# Mutating a minibinder against GrpB, step by step

The target was the GrpB protein from Bacillota.

Target sequence: MPGLCAKPIIDILLVVKDSADESAYVPDLEEDGYTLRIREPDWFQHRLFKGPDTDINLHVFSKGSSEIDRMLRFRNWLRINHSDRDKYANVKRNLAHRKWKHVQDYADAKGSIVQEIMGRANVVNEKKG

Starting binder sequence: MRRRGRVLRAETRRGYDVIGDFDDDDGIFEVRVIDARTGRVVARYRVKSLREALRVILAWARR

Folding the sequences together gives this model.
């Protein structure tokens, strides 16, 4: 039984010329078994695909999107800061268990912890400069 | 240059960054695996499609 323990999610970043131009990349991904699960036109024209048979999140953004740099800084920070990595994982788990109202409420609460963690990551980078 | 139309990036659990760049002129996706601590390229692949690039990235990400 794969997934009896929580499997790590593999996050892949795909940067394309224009993520709103779905015909340029979606058919190729769907042919390979990726499924478009989230479309967020009001958030950097983000698209999220789930992989064909595993724990894969494929994120699509347009070239030049400021979210690309922010996402990479967040990931780099969590790789080296285990306290925030554990805090983020715990918050996600608690939200999945305790939030029964709406998906938007879950997303907003998760955004709050991301912003808090990014605040710490940015301060450390400035002190190194 | 406007030759790079697509970029793929993933981080492995073992501290490797895997980066794919699509070369529109050649129709070839170059995938580099980088040790995130040292910045050294530890593997390179030349593939002909986004599909093949994703397969390389996933193979490394699952290690």
């Amino acid at each position: 039984m794969p997934g009896l323990c929580a499997k790590p999610i593999i996050d892949i970043l795909l940067v394309v010329k224009d993520s709103a131009d779905e015909s340029a990349y979606v058919p190729d991904l769907e042919e390979d078994g990726y499924t478009l699960r989230i479309r967020e036109p009001d958030w950097f024209q983000h698209r999220l695909f789930k992989g064909p048979d595993t724990d894969i999140n494929l994120h699509v953004f347009s070239k030049g999107s400021s979210e690309i740099d922010r996402m990479l800084r967040f990931r780099n920070w969590l790789r080296i800061n285990h306290s925030d990595r554990d805090k983020y994982a715990n918050v996600k788990r608690n939200l999945a268990h305790r939030k029964w109202k709406h998906v938007q409420d879950y997303a907003d609460a998760k955004g709050s912890i991301v912003q808090e963690i990014m605040g710490r990551a940015n301060v450390v980078n400035e002190k190194k400069g | 240059m406007r030759r790079r139309g697509r970029v793929l990036r993933a981080e492995t659990r073992r501290g490797y960054d895997v980066i794919g760049d699509f070369d529109d002129d050649d129709g070839i996706f170059e995938v580099r695996v980088i040790d995130a601590r040292t910045g050294r390229v530890v593997a390179r692949y030349r593939v002909k499609s986004l599909r093949e690039a994703l397969r390389v990235i996933l193979a490394w990400a699952r290690r």

Every structure and binding outcome here was predicted by computation, and none was measured.

## Step 1: Arg51Lys and Arg55Glu

On the binder's helix, Arg51 formed salt bridges with target Glu31 and Asp32, while Arg55 had no lasting partner. Mutating both left predicted binding about level, so the starting design remained the parent sequence. Lys51 rested against Asp32 without either bridge, suggesting that these bridges mattered little.

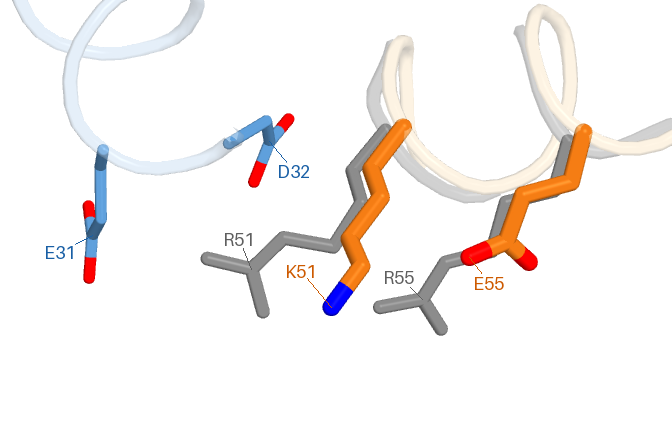
Arg51Lys and Arg55Glu beside target Glu31 and Asp32, with old side chains gray, new ones orange and target residues blue. Dashes in these pictures mark polar contacts in a single prediction; the discussion ignores those that don't recur across predictions.

## Step 2: Arg9Lys and Leu54Phe

Arg9, on the binder's first strand, paired backbones with target Leu13 and touched Leu13 and Leu72. The helix's Leu54 sat against target Ile12, Tyr34 and Leu58. The double mutant was a poorer predicted binder and was dropped. Lys9 kept the backbone hydrogen bond but stopped packing against Leu13, while Phe54 additionally reached target Leu29, which binder Leu50 lost. The ring may have crowded its neighbor, though either mutation could have been responsible.

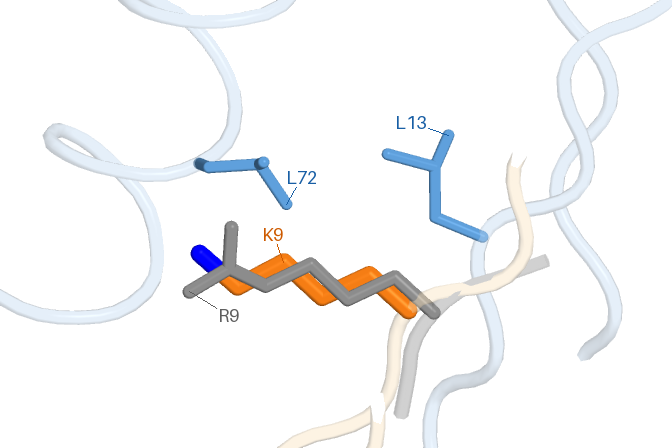
Arg9Lys with target Leu13 and Leu72.

## Step 3: Arg4Trp

Binder loop residue Arg4 only grazed target Lys63. Tryptophan was predicted to diminish binding and was discarded. It settled against Lys63, and binder Arg6 reached target Leu14, but binder Ala10 left target Ile12, so accommodating the ring perhaps shifted the strand.

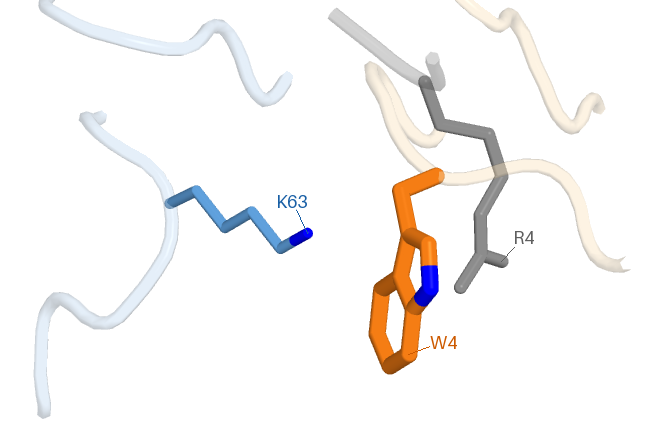
Arg4Trp next to target Lys63.

## Step 4: Arg6Lys and Ala61Arg

The binder's Arg6, in a loop, touched target Val16, and its helical Ala61 touched target Ile10. This pair came out behind in the prediction and was dropped. The binder could not be placed reliably. A long, charged arginine plausibly fitted badly against Ile10, but its effect was not isolated.

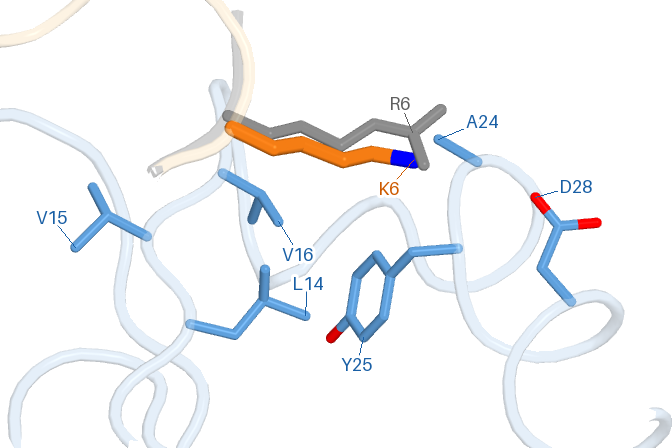
Arg6Lys near target Val16, Tyr25 and Asp28.

## Step 5: Arg6Ile

Binder Arg6, lying against target Val16, was next mutated alone. The prediction hardly moved, and the parent sequence stayed. Isoleucine also touched Val16, suggesting that this contact needed no positive charge.

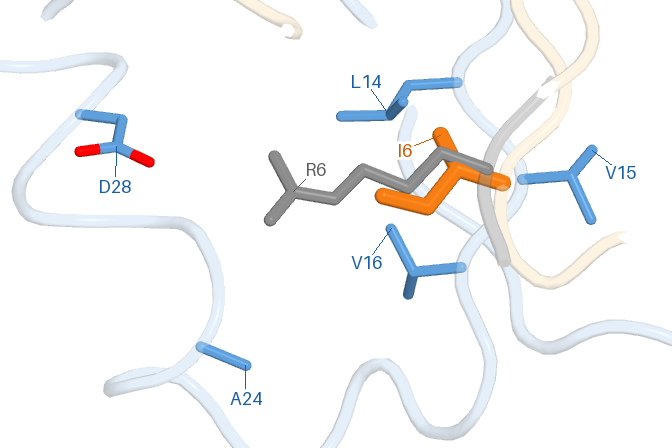
Arg6Ile near target Leu14, Val16 and Ala24.

## Step 6: Leu8Ala and Leu50Gln

Leu8 on the binder's strand and Leu50 on its helix both contacted target Leu14, with Leu50 also reaching target Leu29. The result was a poorer predicted binder, which was set aside. No dependable binding arrangement emerged. Shortening one leucine and making the other polar probably stripped hydrophobic cover from this patch.

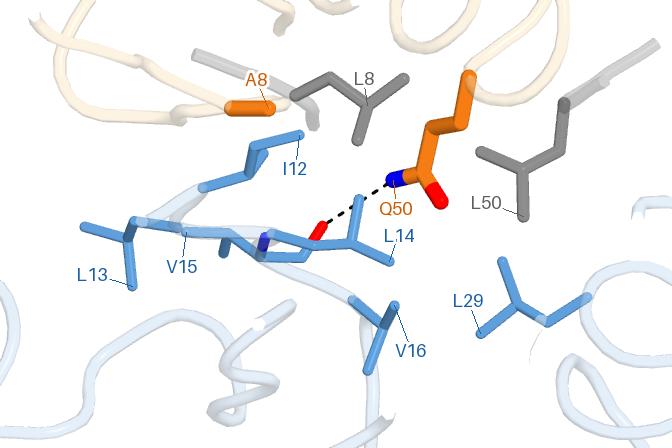
Leu8Ala and Leu50Gln around target Leu14 and Leu29.

## Step 7: Leu54Ile

Binder Leu54 nestled among target Ile12, Tyr34 and Leu58. Its isomer fell behind in the prediction and was not kept. Ile54 touched only Tyr34. Isoleucine branches closer to the backbone, so it likely lacked the shape to fill this site despite being similarly hydrophobic.

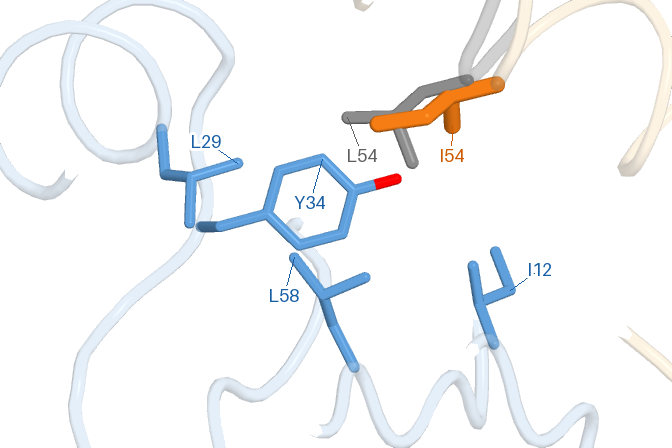
Leu54Ile among target Ile12, Leu29, Tyr34 and Leu58.

## Step 8: Val7Thr

On the binder's first strand, Val7 shared a backbone hydrogen bond with target Val15 and packed against it. Threonine gave a better predicted binder, which became the parent sequence. The hydrogen bond survived, but the packing went, as did binder Leu50's contact with target Leu14. These contacts did not explain the gain, although threonine generally suits partly exposed strands.

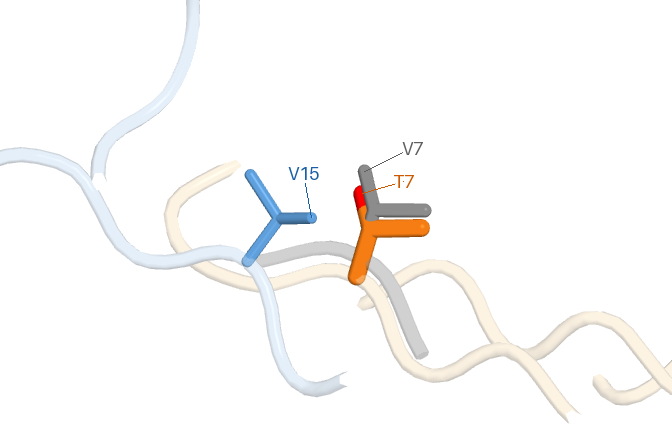
Val7Thr alongside target Val15.

## Step 9: Leu58Lys

The binder's helical Leu58 covered target Ile10, Ile12 and Ile56. Lysine was predicted to diminish binding and was rejected. It retained only Ile56. Elsewhere, binder Arg4 gained a backbone hydrogen bond to target Lys63, but binder Arg6 and Leu54 lost target Asp28 and Leu58, respectively. A charge was probably unwelcome among the isoleucines.

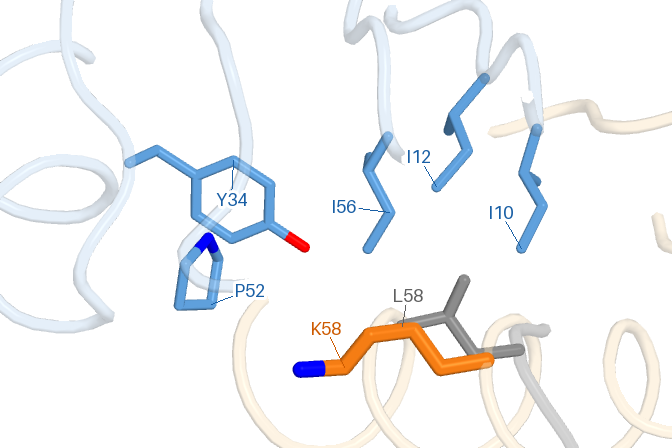
Leu58Lys facing target Ile10, Ile12 and Ile56.

## Step 10: Arg51Tyr and Leu58Ile

In the parent sequence, Arg51 formed a salt bridge with target Asp32, and binder Leu58 covered the same isoleucines. Together the mutations came out ahead in the prediction, and both were carried forward. Tyr51 leaned on Asp32, Ile58 kept target Ile12 and Ile56, and binder Arg3 gained a backbone hydrogen bond to target Lys63. Binder Leu54 lost target Leu58. The helix may have seated differently, but neither mutation could be credited alone.

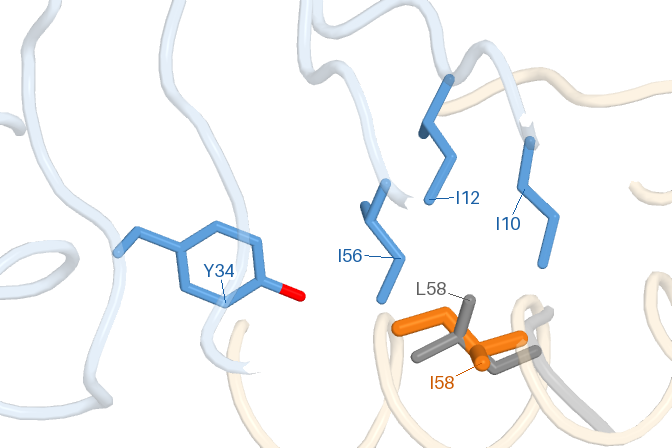
Leu58Ile facing target Ile10, Ile12 and Ile56.

## Step 11: Glu11Asp

Binder strand residue Glu11 touched target Arg75 and formed a salt bridge with target Arg79. Shortening it made little difference to predicted binding, so glutamate stayed. Asp11 bridged to Arg75 instead, perhaps an even trade, and binder Arg3 lost its hydrogen bond.

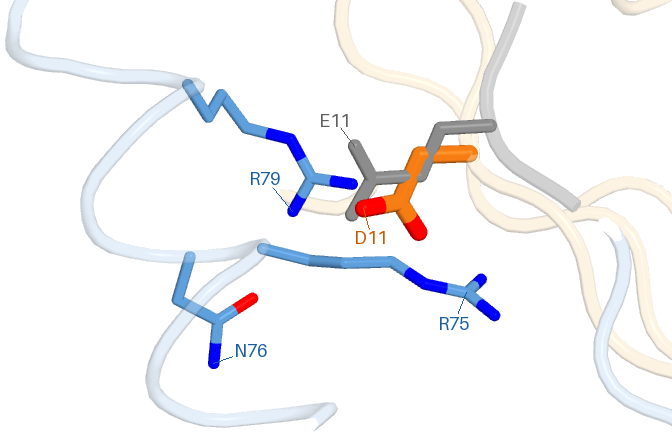
Glu11Asp with target Arg75, Asn76 and Arg79.

## Step 12: Arg13Leu and Leu50Val

The binder's loop residue Arg13 lay against target Pro8, and its Leu50 against target Leu14 and Leu29. This variant was a far poorer predicted binder and was discarded. Leu13 still met Pro8, but Val50 made no consistent contact. Binder Arg3's hydrogen bond and Glu11's salt bridge also disappeared. Valine was probably too short, though losing Arg13 may have contributed.

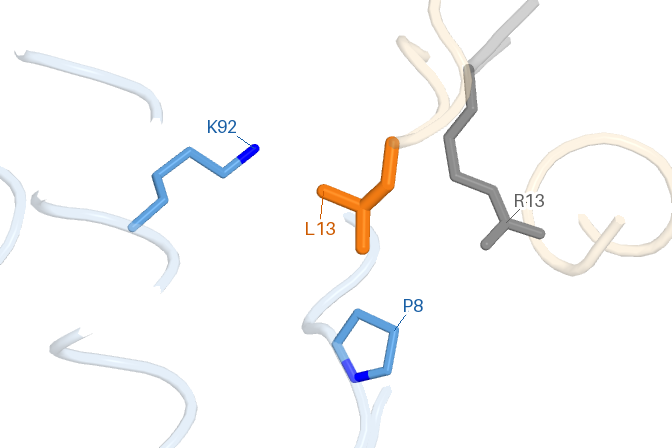
Arg13Leu near target Pro8 and Lys92.

## Step 13: Asp17Phe

Asp17, on the binder's second strand, paired its charge with target Arg79. Phenylalanine came out behind in the prediction and was dropped. It found no stable partner, and binder Arg3, Arg9 and Glu11 lost contacts with target Lys63, Leu72 and Arg75, respectively. A purely hydrophobic ring may have been ill suited to these charged surroundings.

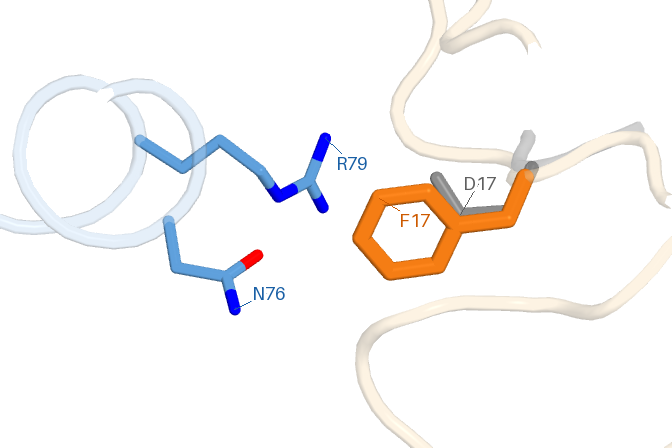
Asp17Phe beside target Asn76 and Arg79.

## Step 14: Arg3His and Leu54Gln

Binder loop residue Arg3 made a backbone hydrogen bond to target Lys63, while binder Leu54 touched target Ile12 and Tyr34. The pair was predicted to diminish binding sharply and was rejected. His3 disengaged, whereas Gln54 kept its neighbors and hydrogen-bonded to Tyr34. Binder Arg6 reached target Tyr25, but binder Ile58 left target Ile12, and the salt bridges to target Arg79 vanished. Burying a polar amide was the likelier cause, though it was not tested alone.

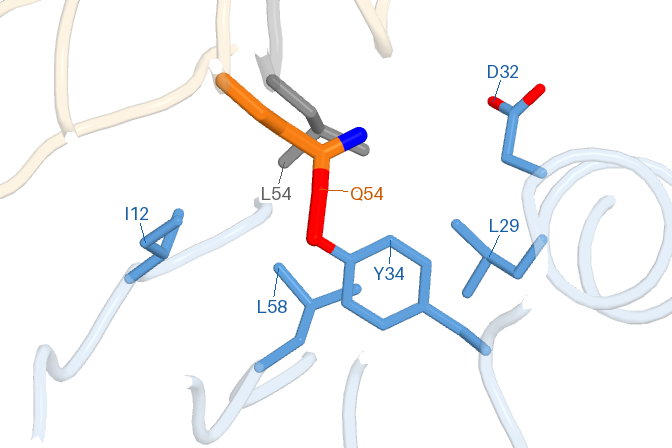
Leu54Gln among target Ile12, Tyr34 and Leu58.

## Step 15: Arg6Tyr

Binder Arg6 now touched target Leu14 and hydrogen-bonded to the backbone of target Ala24. Tyrosine was a comparable predicted binder and was not adopted. It preserved those interactions and added target Val16, a gain possibly offset by the loss of binder Arg3's hydrogen bond.

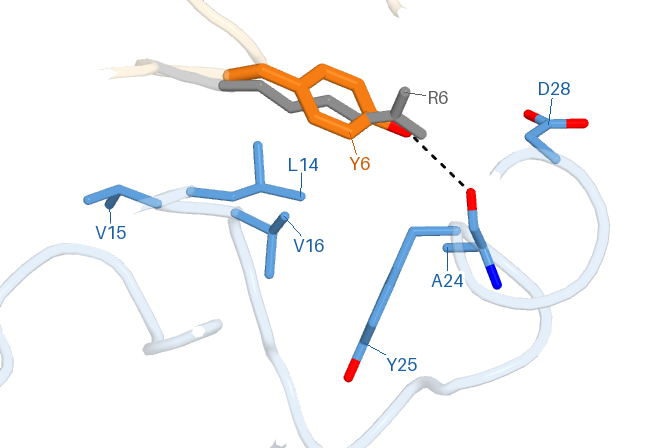
Arg6Tyr near target Leu14, Val16 and Ala24.

## Step 16: Asp17Tyr

Binder Asp17 still formed its salt bridge with target Arg79. With tyrosine, the prediction was roughly unchanged, and the parent sequence stood. Tyr17 had no lasting contact, binder Arg9 left target Leu72, and binder Glu11 lost interactions with target Arg75 and Arg79. Losing Asp17's bridge therefore seemed insufficient to explain phenylalanine's result; perhaps tyrosine's hydroxyl made an exposed ring more tolerable.

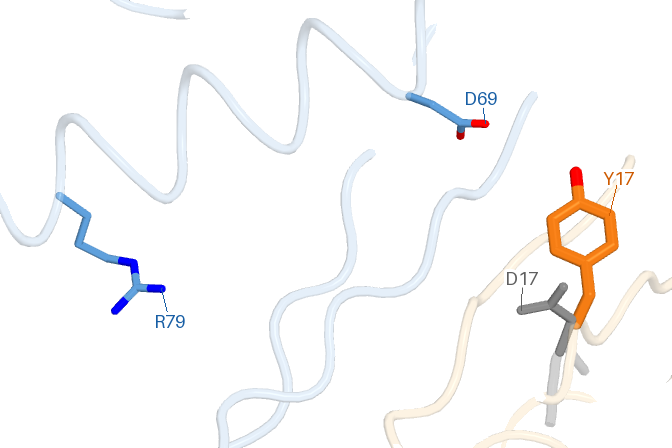
Asp17Tyr beside target Asp69 and Arg79.

## Step 17: Arg13Phe

Binder Arg13 rested on target Pro8. Phenylalanine made a poorer predicted binder, so arginine remained. The ring kept the Pro8 contact, but binder Arg3 lost its hydrogen bond and binder Leu50 left target Leu29. The local contacts offered no clear explanation.

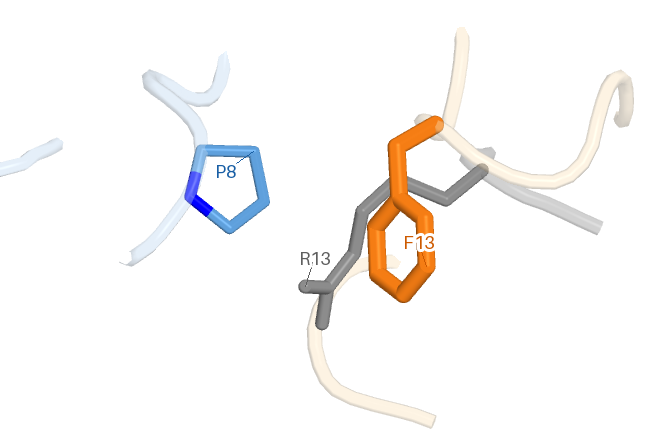
Arg13Phe against target Pro8.

## Step 18: Arg9Met and Ala10Val

Along the binder's first strand, Arg9 paired backbones with target Leu13 and touched target Leu72, while Ala10 met target Ile12. The variant roughly tied with the parent sequence in the prediction and was not retained. Met9 and Val10 reproduced those contacts, suggesting some freedom in these side chains.

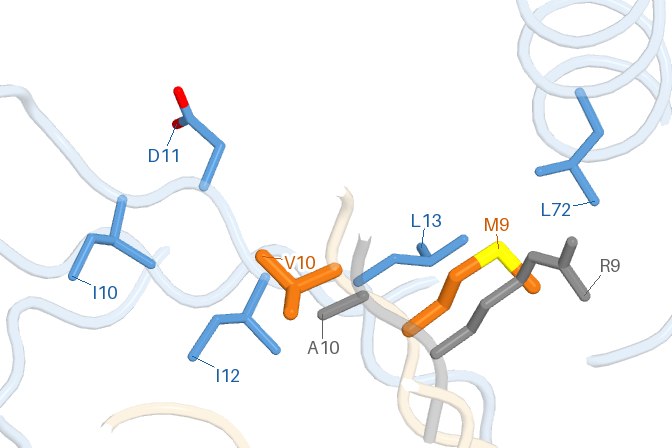
Arg9Met and Ala10Val along target Ile12, Leu13 and Leu72.

## Step 19: Arg6Trp

Binder Arg6 contacted target Leu14 and the backbone of target Ala24. Tryptophan was predicted to boost binding and was kept. It gave up the hydrogen bond but spread across target Leu14, Val16 and Tyr25. Binder Arg3 exchanged target Lys63 for a salt bridge with target Asp28, and binder Leu54 regained target Leu58. The broad indole probably covered this patch more fully than isoleucine or tyrosine had.

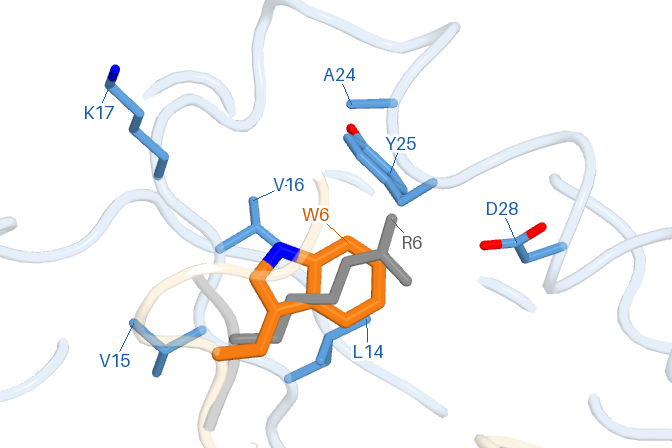
Arg6Trp among target Leu14, Val16, Tyr25 and Asp28.

## What the predictions favored

The best design combined Arg6Trp, Val7Thr, Arg51Tyr and Leu58Ile. It was a far better predicted binder than the starting design, with a confidently modelled interface.

Final binder sequence: MRRRGWTLRAETRRGYDVIGDFDDDDGIFEVRVIDARTGRVVARYRVKSLYEALRVIIAWARR

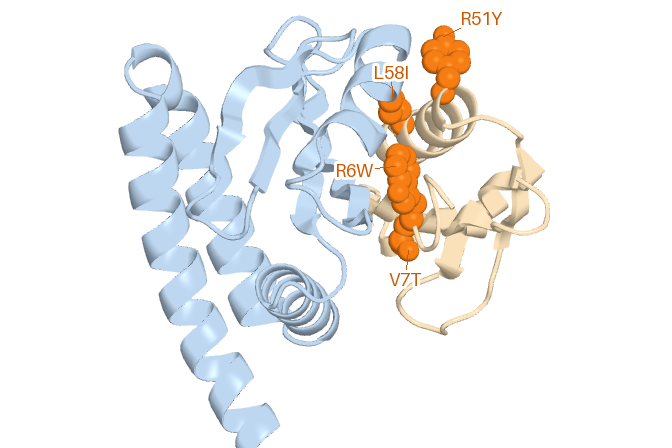
The final complex, with the target pale blue, the binder pale orange and the mutated side chains as orange spheres.

The predictions favored a binder strand whose positions 7 and 9 paired backbones with target Val15 and Leu13. Threonine was preferred at 7, while binder Leu8 and Ala10 covered target Leu14 and Ile12. Just before the strand, position 6 did best with tryptophan's large aromatic surface.

On the helix, they favored a closely fitted hydrophobic face: leucine at 50 and 54, isoleucine at 57, Ile58 together with Tyr51, and alanine at 61. This face met target Ile10, Ile12, Leu29, Tyr34, Ile56 and Leu58. At the rim, binder Arg3, Asp17 and Arg62 met opposite charges, although Asp17's bridge appeared dispensable.

The single mutations they disfavored were isoleucine at binder position 54, lysine at 58, tryptophan at 4, and phenylalanine at 13 or 17. Less certainly, because the evidence came from paired mutations, they argued against shrinking Leu8 or Leu50, enlarging Leu54, or putting polar or charged side chains at 50, 54 or 61.